# Mutating a nanobody against a DUF3820 family protein

The target was a DUF3820 family protein: MHDLSFGLHAECLYFPRLLNDTTAPAMTPETLELLVTREMPFGKYKGRILADLPGPYLNWFAREGFPKGELGGLLALMQEIDHNGLSDLLDPLRAKHGKPKPRH

The starting nanobody, numbered sequentially along its chain, was: QVQLVESGGGLVQAGGSLRLSCAASGSILSANIVGWYRQAPGKQRELVAAIAVTDSQKYADSVKGRFTLSRDNAKNTVYLQMNSLKPEDTAVYYCNVLLSGSYWGQGTQVTVSS

Structure prediction before any mutation:
Amino acid sequence: MHDLSFGLHAECLYFPRLLNDTTAPAMTPETLELLVTREMPFGKYKGRILADLPGPYLNWFAREGFPKGELGGLLALMQEIDHNGLSDLLDPLRAKHGKPKPRH
Amino acid sequence: QVQLVESGGGLVQAGGSLRLSCAASGSILSANIVGWYRQAPGKQRELVAAIAVTDSQKYADSVKGRFTLSRDNAKNTVYLQMNSLKPEDTAVYYCNVLLSGSYWGQGTQVTVSS
Repeated sequence: MHDLSFGLHAECLYFPRLLNDTTAPAMTPETLELLVTREMPFGKYKGRILADLPGPYLNWFAREGFPKGELGGLLALMQEIDHNGLSDLLDPLRAKHGKPKPRH
Repeated sequence: QVQLVESGGGLVQAGGSLRLSCAASGSILSANIVGWYRQAPGKQRELVAAIAVTDSQKYADSVKGRFTLSRDNAKNTVYLQMNSLKPEDTAVYYCNVLLSGSYWGQGTQVTVSS
């Protein structure tokens, strides 16, 4: 399988700020809730909650640039969570909003 | 923006325990996810454990059952309780917030002697 979470995580976690503008979302407890409630508004996965976006799709944004504004900040956070293998930390919020991760 | 400072490291015999502290300069609740990382000489920094603002926790397989995270919101501090320490746990330990920035503090040295 892949060792990518270990081979790249030190340099990825070194990013001073992943967002290029001054409108990045505040890092508040509500920010994690947006990951399980906010839907992707465009593209191949339009309509999926951000927490369900595939890792390769998030990685593409990290390489090519995240959208400006709030969406870009949320995608960057989700990419960091996924890259570090931390998606399970969202499970209580998924349950709160009726968005359990598929087990099968 | 929250800054974090690590402390609590030291020298301990194998099988012993240490508690590391990650003290925040402001409200720890503004840190959506706090991670503990470690780096041994000549090795890459690795994630050891993480705690979300919801108290959900994740541990690396190498430390499951031995290391425990907790958060004291009144003290704005995240703790890493390390039990049953092994020489392989010897490293500099760092705490950091996901997407808070790329700044890594000085860390706190943990040395486990056999």

All structures, and every verdict on whether a mutation helped, hurt or preserved binding, came from computation rather than measurement.

## Step 1: S30W and I33L

Both mutations fell in CDR1, where S30 grazed target M27 and I33 packed against target I81 and L89. The pair was predicted to destabilize the complex severely and was dropped. No reliable pose emerged, so it was unclear whether the bulky tryptophan or the reshaped side chain at 33 was responsible.

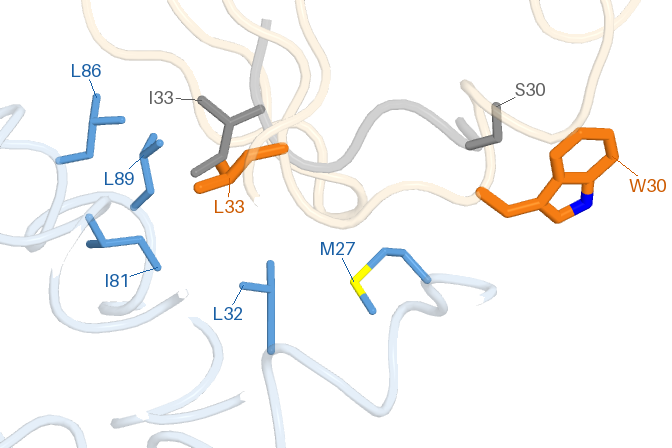
S30W and I33L near target M27, I81 and L89, with old side chains gray, new ones orange and target residues blue. Each close-up shows one of several predicted models, with close polar atoms joined by dashes; only those that persist from model to model count as bonds in the text.

## Step 2: L99F and S102I

In CDR3, L99 rested on target A76 and L77, while S102 had no lasting contact. Predicted binding held level, and the starting design remained the parent. F99 kept those partners and added target A24, and I102 reached target L18, but the extra hydrophobic contact brought no evident benefit.

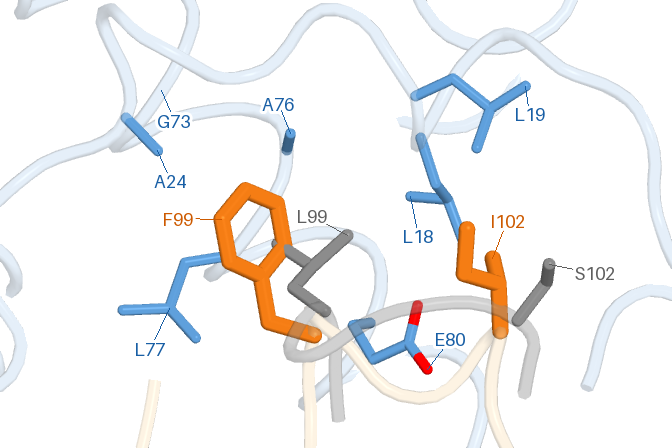
L99F and S102I with target L18, A24, A76 and L77.

## Step 3: S56A

S56, in CDR2, lay against target L89 and P92. The alanine variant outperformed the parent in silico and replaced it. A56 touched the same residues in a shifted pose. Leucine and proline offer a nonpolar surface, which probably suited a methyl group better than a hydroxyl.

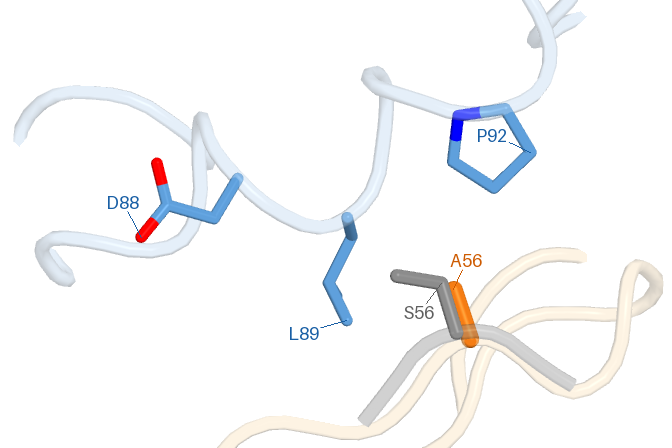
S56A beside target D88, L89 and P92.

## Step 4: I33P and L99R

I33 in CDR1 sat against target L32, I81 and L89, and L99 in CDR3 against target A76 and L77. The modelled interface deteriorated sharply, and neither mutation was kept. The nanobody adopted a different pose, with P33 on target D88, L89 and P92 and R99 also on P92. Proline may have distorted the backbone, or arginine may have fitted poorly on leucine's nonpolar site.

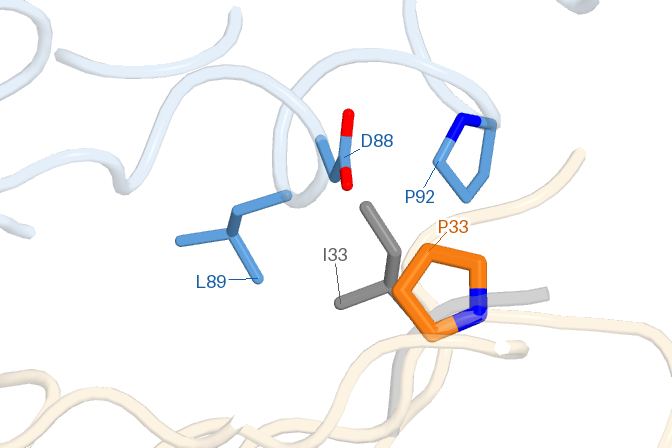
I33P near target D88, L89 and P92, with the old binder overlaid on the new pose.

## Step 5: L99A and S100G

These mutations trimmed CDR3, where L99 touched target A76 and L77 and S100 had no stable partner. Predicted binding was essentially unchanged, so the parent stayed.

In a shifted pose, A99 met target M27 and G100 remained free. Binder I33 gained target L86 and framework Y37 gained target N84, while binder A50 lost target L86 and binder L98 lost target I81 and L86. The gains and losses apparently balanced.

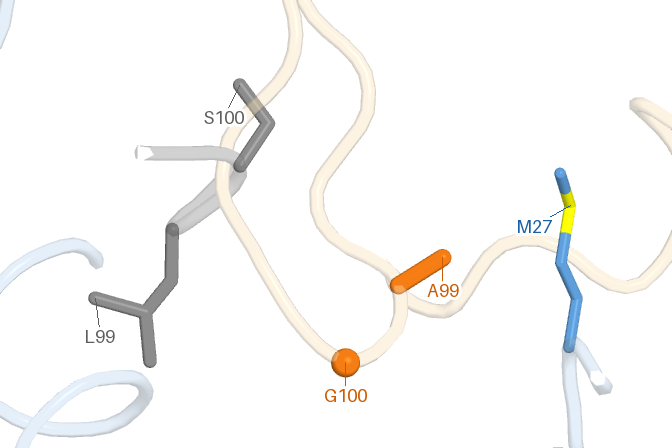
L99A and S100G near target M27, with the old binder overlaid on the new pose.

## Step 6: L29T, V53D, L99A and S100G

The same CDR3 pair was joined by mutations at L29 in CDR1, which brushed target P29, and V53 in CDR2, which brushed target P29 and L32. L99 still lay on target A76 and L77, and S100 was free. The combination was predicted to boost binding and became the parent.

T29 had no steady partner, D53 kept valine's light contacts, A99 packed on target M27, and G100 skimmed target P16 and M27. As the pose shifted, binder Y37 gained target N84 and binder S102 gained target E80, while A50 and L98 lost the same contacts as in step 5. Since the CDR3 pair alone had been neutral, L29T, V53D or both probably contributed, though their contacts did not show how.

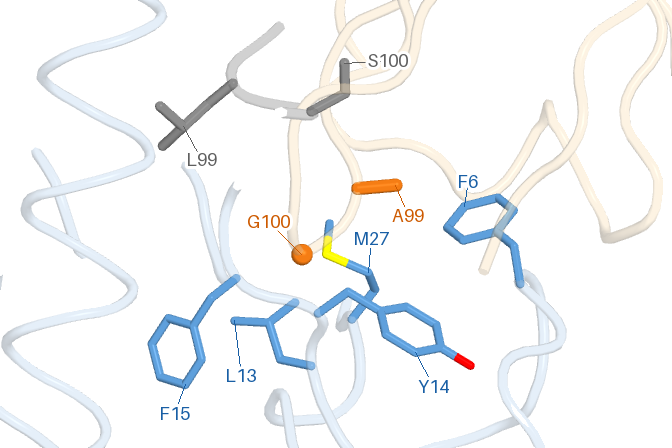
L99A and S100G near target F15 and M27, with the old binder overlaid on the new pose.

## Step 7: S27G and N32S

In CDR1, S27 made no regular contact, whereas N32 packed against target T31 and L32. The variant performed like the parent in silico and was set aside. G27 stayed free, and the shorter S32 held only target L32, suggesting that the contact with target T31 was dispensable.

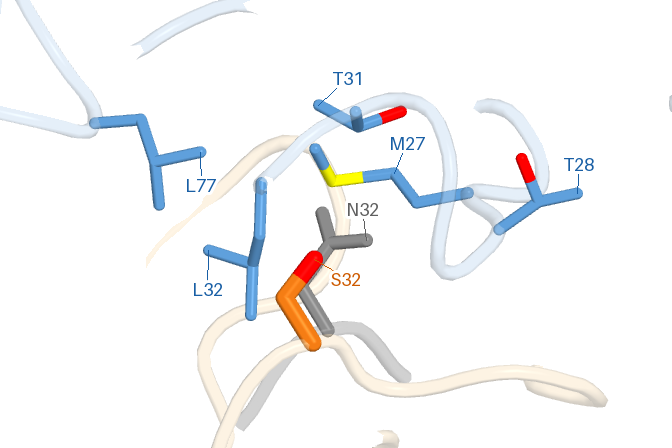
N32S beside target T31 and L32.

## Step 8: G26I and S27G

Neither of these CDR1 residues engaged the target consistently. The modelled interface neither improved nor deteriorated, and the parent was retained. Although the pose shifted, I26 and G27 found no partners, so this stretch seemed to lie outside the binding surface.

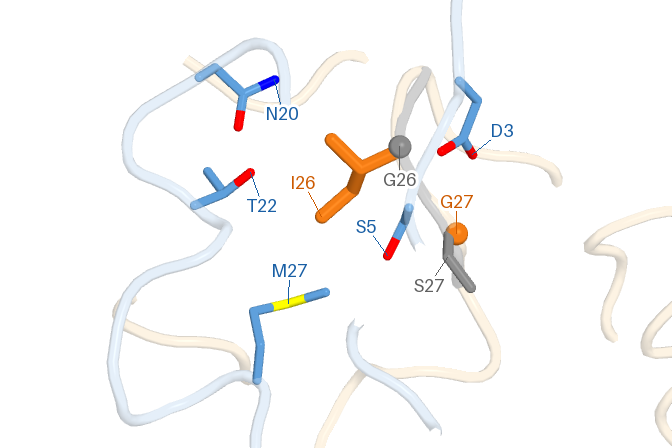
G26I and S27G with target N20, T22 and M27, the old binder overlaid on the new pose.

## Step 9: A31I and V34T

A31 and V34, in CDR1, also lacked steady target contacts. Together the mutations were predicted to stabilize the complex, and both were carried forward. The pose shifted, but neither I31 nor T34 gained a partner, leaving the benefit unexplained by contacts. Because they flank binder N32 and I33, an indirect effect on loop shape was plausible.

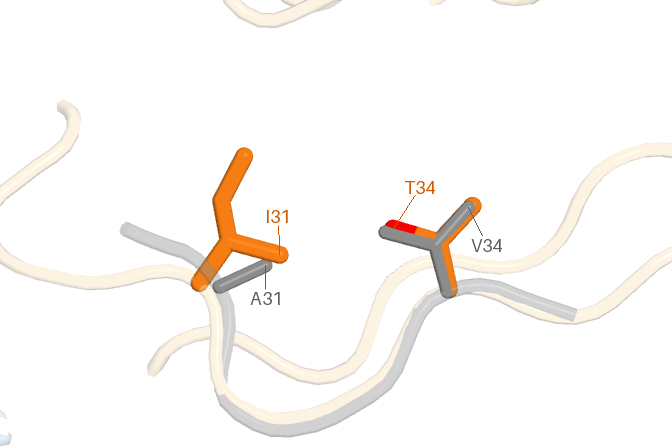
A31I and V34T, with the old binder overlaid on the new pose and no target residue near enough to draw.

## Step 10: Q57I

Q57 in CDR2 made only glancing contact with target L89. Isoleucine left predicted binding about where it was and was not adopted. The pose moved, yet I57 touched target L89 just as lightly, probably too little for its hydrophobicity to matter.

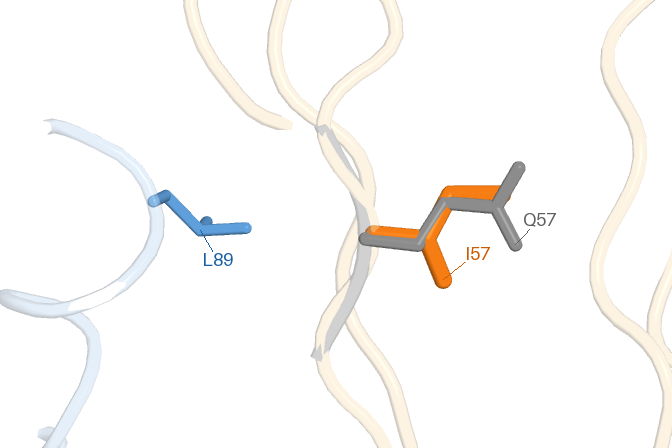
Q57I near target L89, with the old binder overlaid on the new pose.

## Step 11: K58R and S102L

K58 in CDR2 formed a salt bridge with target D88, hydrogen-bonded to the backbone of target G85 and packed on target L89. S102 in CDR3 lay against target E80 and hydrogen-bonded to it. This variant underperformed badly in silico and was discarded.

No dependable pose was found. Arginine keeps lysine's charge but changes its geometry, and leucine's side chain cannot hydrogen-bond, so either mutation could have disrupted a polar contact.

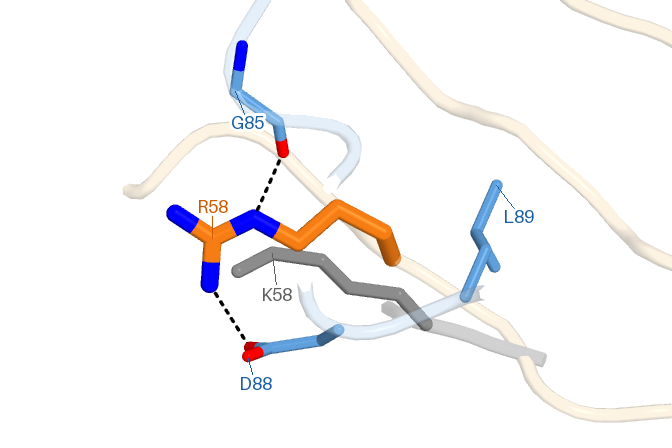
K58R beside target G85, D88 and L89.

## Step 12: S30D

S30 in CDR1 now rested on target T28. Predicted binding was preserved with aspartate, and the parent stood. D30 had no persistent partner, which suggested that serine's contact had contributed little.

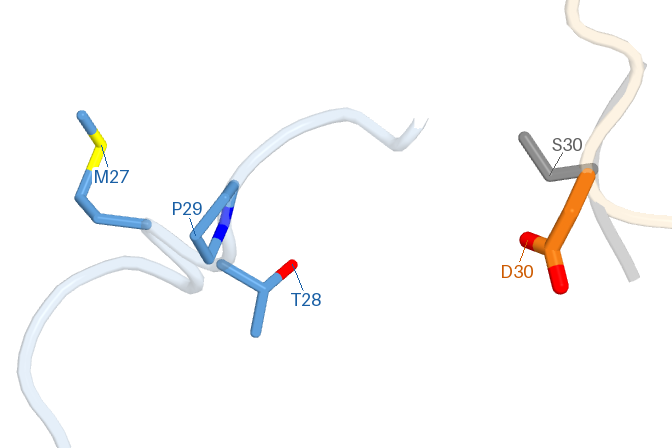
S30D near target M27, T28 and P29.

## Step 13: T29V and S30K

In CDR1, T29 hydrogen-bonded to the backbone of target M27, and S30 touched target T28. The modelled interface improved, making this variant the parent.

V29 packed on target P29, while K30 only brushed target E30 and T31, without a salt bridge. In the shifted pose, binder N32 gained hydrogen bonds to the backbone of target E30 and L32. The loop probably sat better as a whole, and neither mutation could be credited alone.

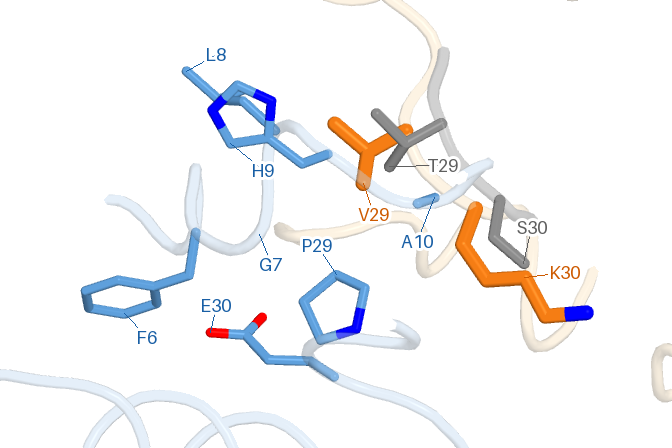
T29V and S30K near target P29 and E30, with the old binder overlaid on the new pose.

## Step 14: V29L, K30S, I31A and A56S

These mutations restored four starting residues. In CDR1, V29 packed on target P29, K30 grazed target E30 and T31, and I31 was free. In CDR2, A56 lay on target L89 and P92. The set was predicted to diminish binding greatly and was rejected.

L29 and A31 had no steady partners, and S30 skimmed target M27. S56 kept alanine's contacts and even hydrogen-bonded to the backbone of target L89. However, the pose shifted, binder N32 lost its hydrogen bonds to the target backbone, and binder I33 lost target L86. These losses likely outweighed the new bond.

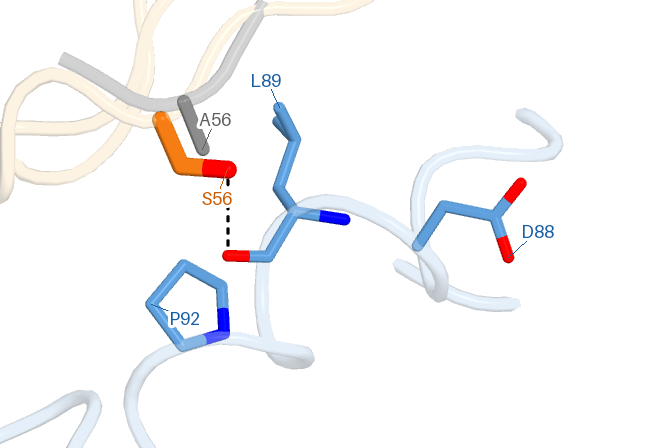
A56S beside target D88, L89 and P92.

## Step 15: N32I and G100Y

N32 in CDR1 hydrogen-bonded to the backbone of target E30 and L32 and packed on the latter. G100 in CDR3 lightly touched target E30. The pair was predicted to destabilize the complex, so the parent stayed.

I32 packed on target M27, T31 and L32, and Y100 on target P25, but the hydrogen bonds were gone. With the pose displaced, binder I33, A52 and T54 lost target L86, L89 and L93, respectively. Peripheral packing seemed a poor exchange for these central contacts.

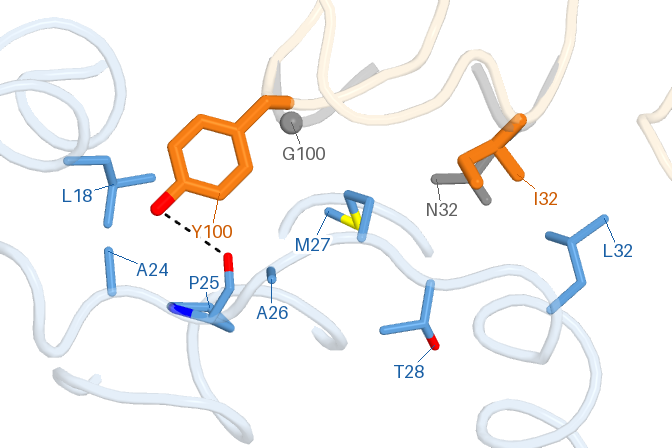
N32I and G100Y near target P25, M27 and L32, with the old binder overlaid on the new pose.

## Step 16: V29L

V29 in CDR1 sat against target P29. Leucine matched the parent in silico and was not taken up. L29 only grazed target M27 and P29, so close packing here appeared optional, and this mutation alone was unlikely to explain step 14.

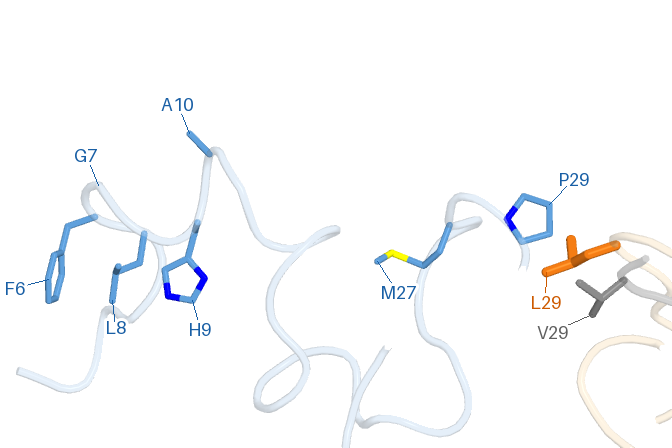
V29L near target M27 and P29.

## Step 17: A52V, G100F, S102R and Y103H

A52 in CDR2 packed on target L89. In CDR3, G100 brushed target E30, S102 lay on target E80, and Y103 had no steady partner. The modelled interface deteriorated drastically, and the mutations were dropped.

The nanobody bound in a different pose. V52 still touched target L89, F100 met target M27, R102 formed a salt bridge with target E80, and H103 remained free. Added bulk at 52, 100 or 102 may have prevented the parent's fit, and the salt bridge did not compensate.

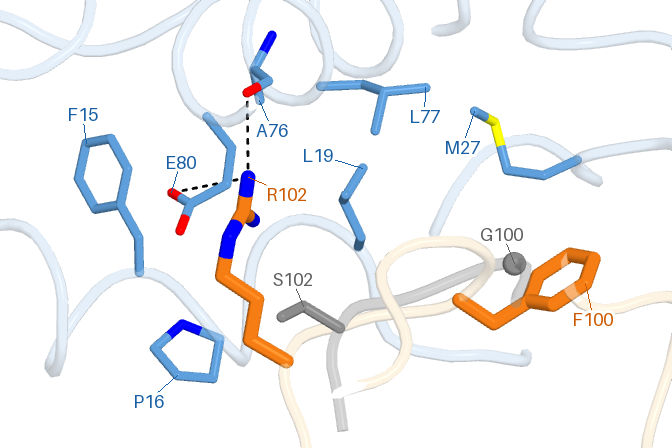
G100F and S102R near target M27 and E80, with the old binder overlaid on the new pose.

## What this target wants from a binder

The best design came from step 13 and far outperformed the start in silico, with a confidently modelled interface. It carried L29V, S30K, A31I, V34T, V53D, S56A, L99A and S100G: QVQLVESGGGLVQAGGSLRLSCAASGSIVKINITGWYRQAPGKQRELVAAIADTDAQKYADSVKGRFTLSRDNAKNTVYLQMNSLKPEDTAVYYCNVLAGGSYWGQGTQVTVSS

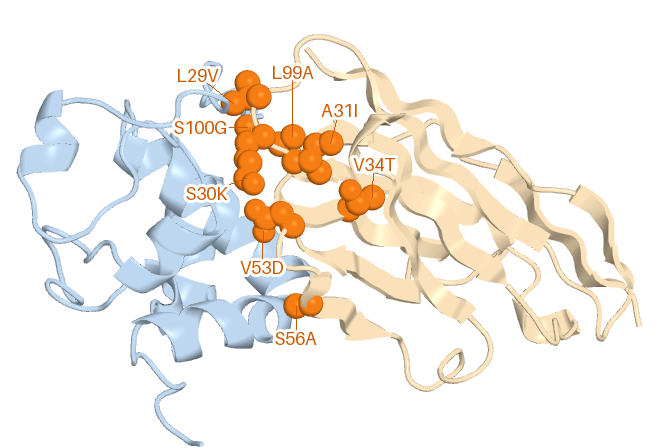
The final complex, with the target pale blue, the binder pale orange and side chains that differ from the start shown as orange spheres.

The predictions favored nonpolar coverage of the target's helical surface. Binder I33 lay against target L32, I81, L86 and L89, supported by L47 on target L86 and L98 on target L77 and E80. Small CDR2 side chains completed the fit: A52 on target L89, T54 on target L93, and A56 on target L89 and P92. Alanine at 56 was the only gain traced to a single mutation.

Around this core, the favored design used polar residues: N32 bonding to the backbone of target E30 and L32, K58 pairing with target D88, S102 against target E80, and Y37 against target N84. Position 32 also tolerated serine in an earlier parent, and position 29 accepted valine or leucine.

The predictions argued for caution in replacing I33 or K58, putting a hydrophobic residue at 32, or placing an aromatic one at 100, although each was tried only alongside other mutations. Extra hydrophobicity at 26, 57 or 99 offered no predicted gain, and new contacts did not help when the established pose was lost.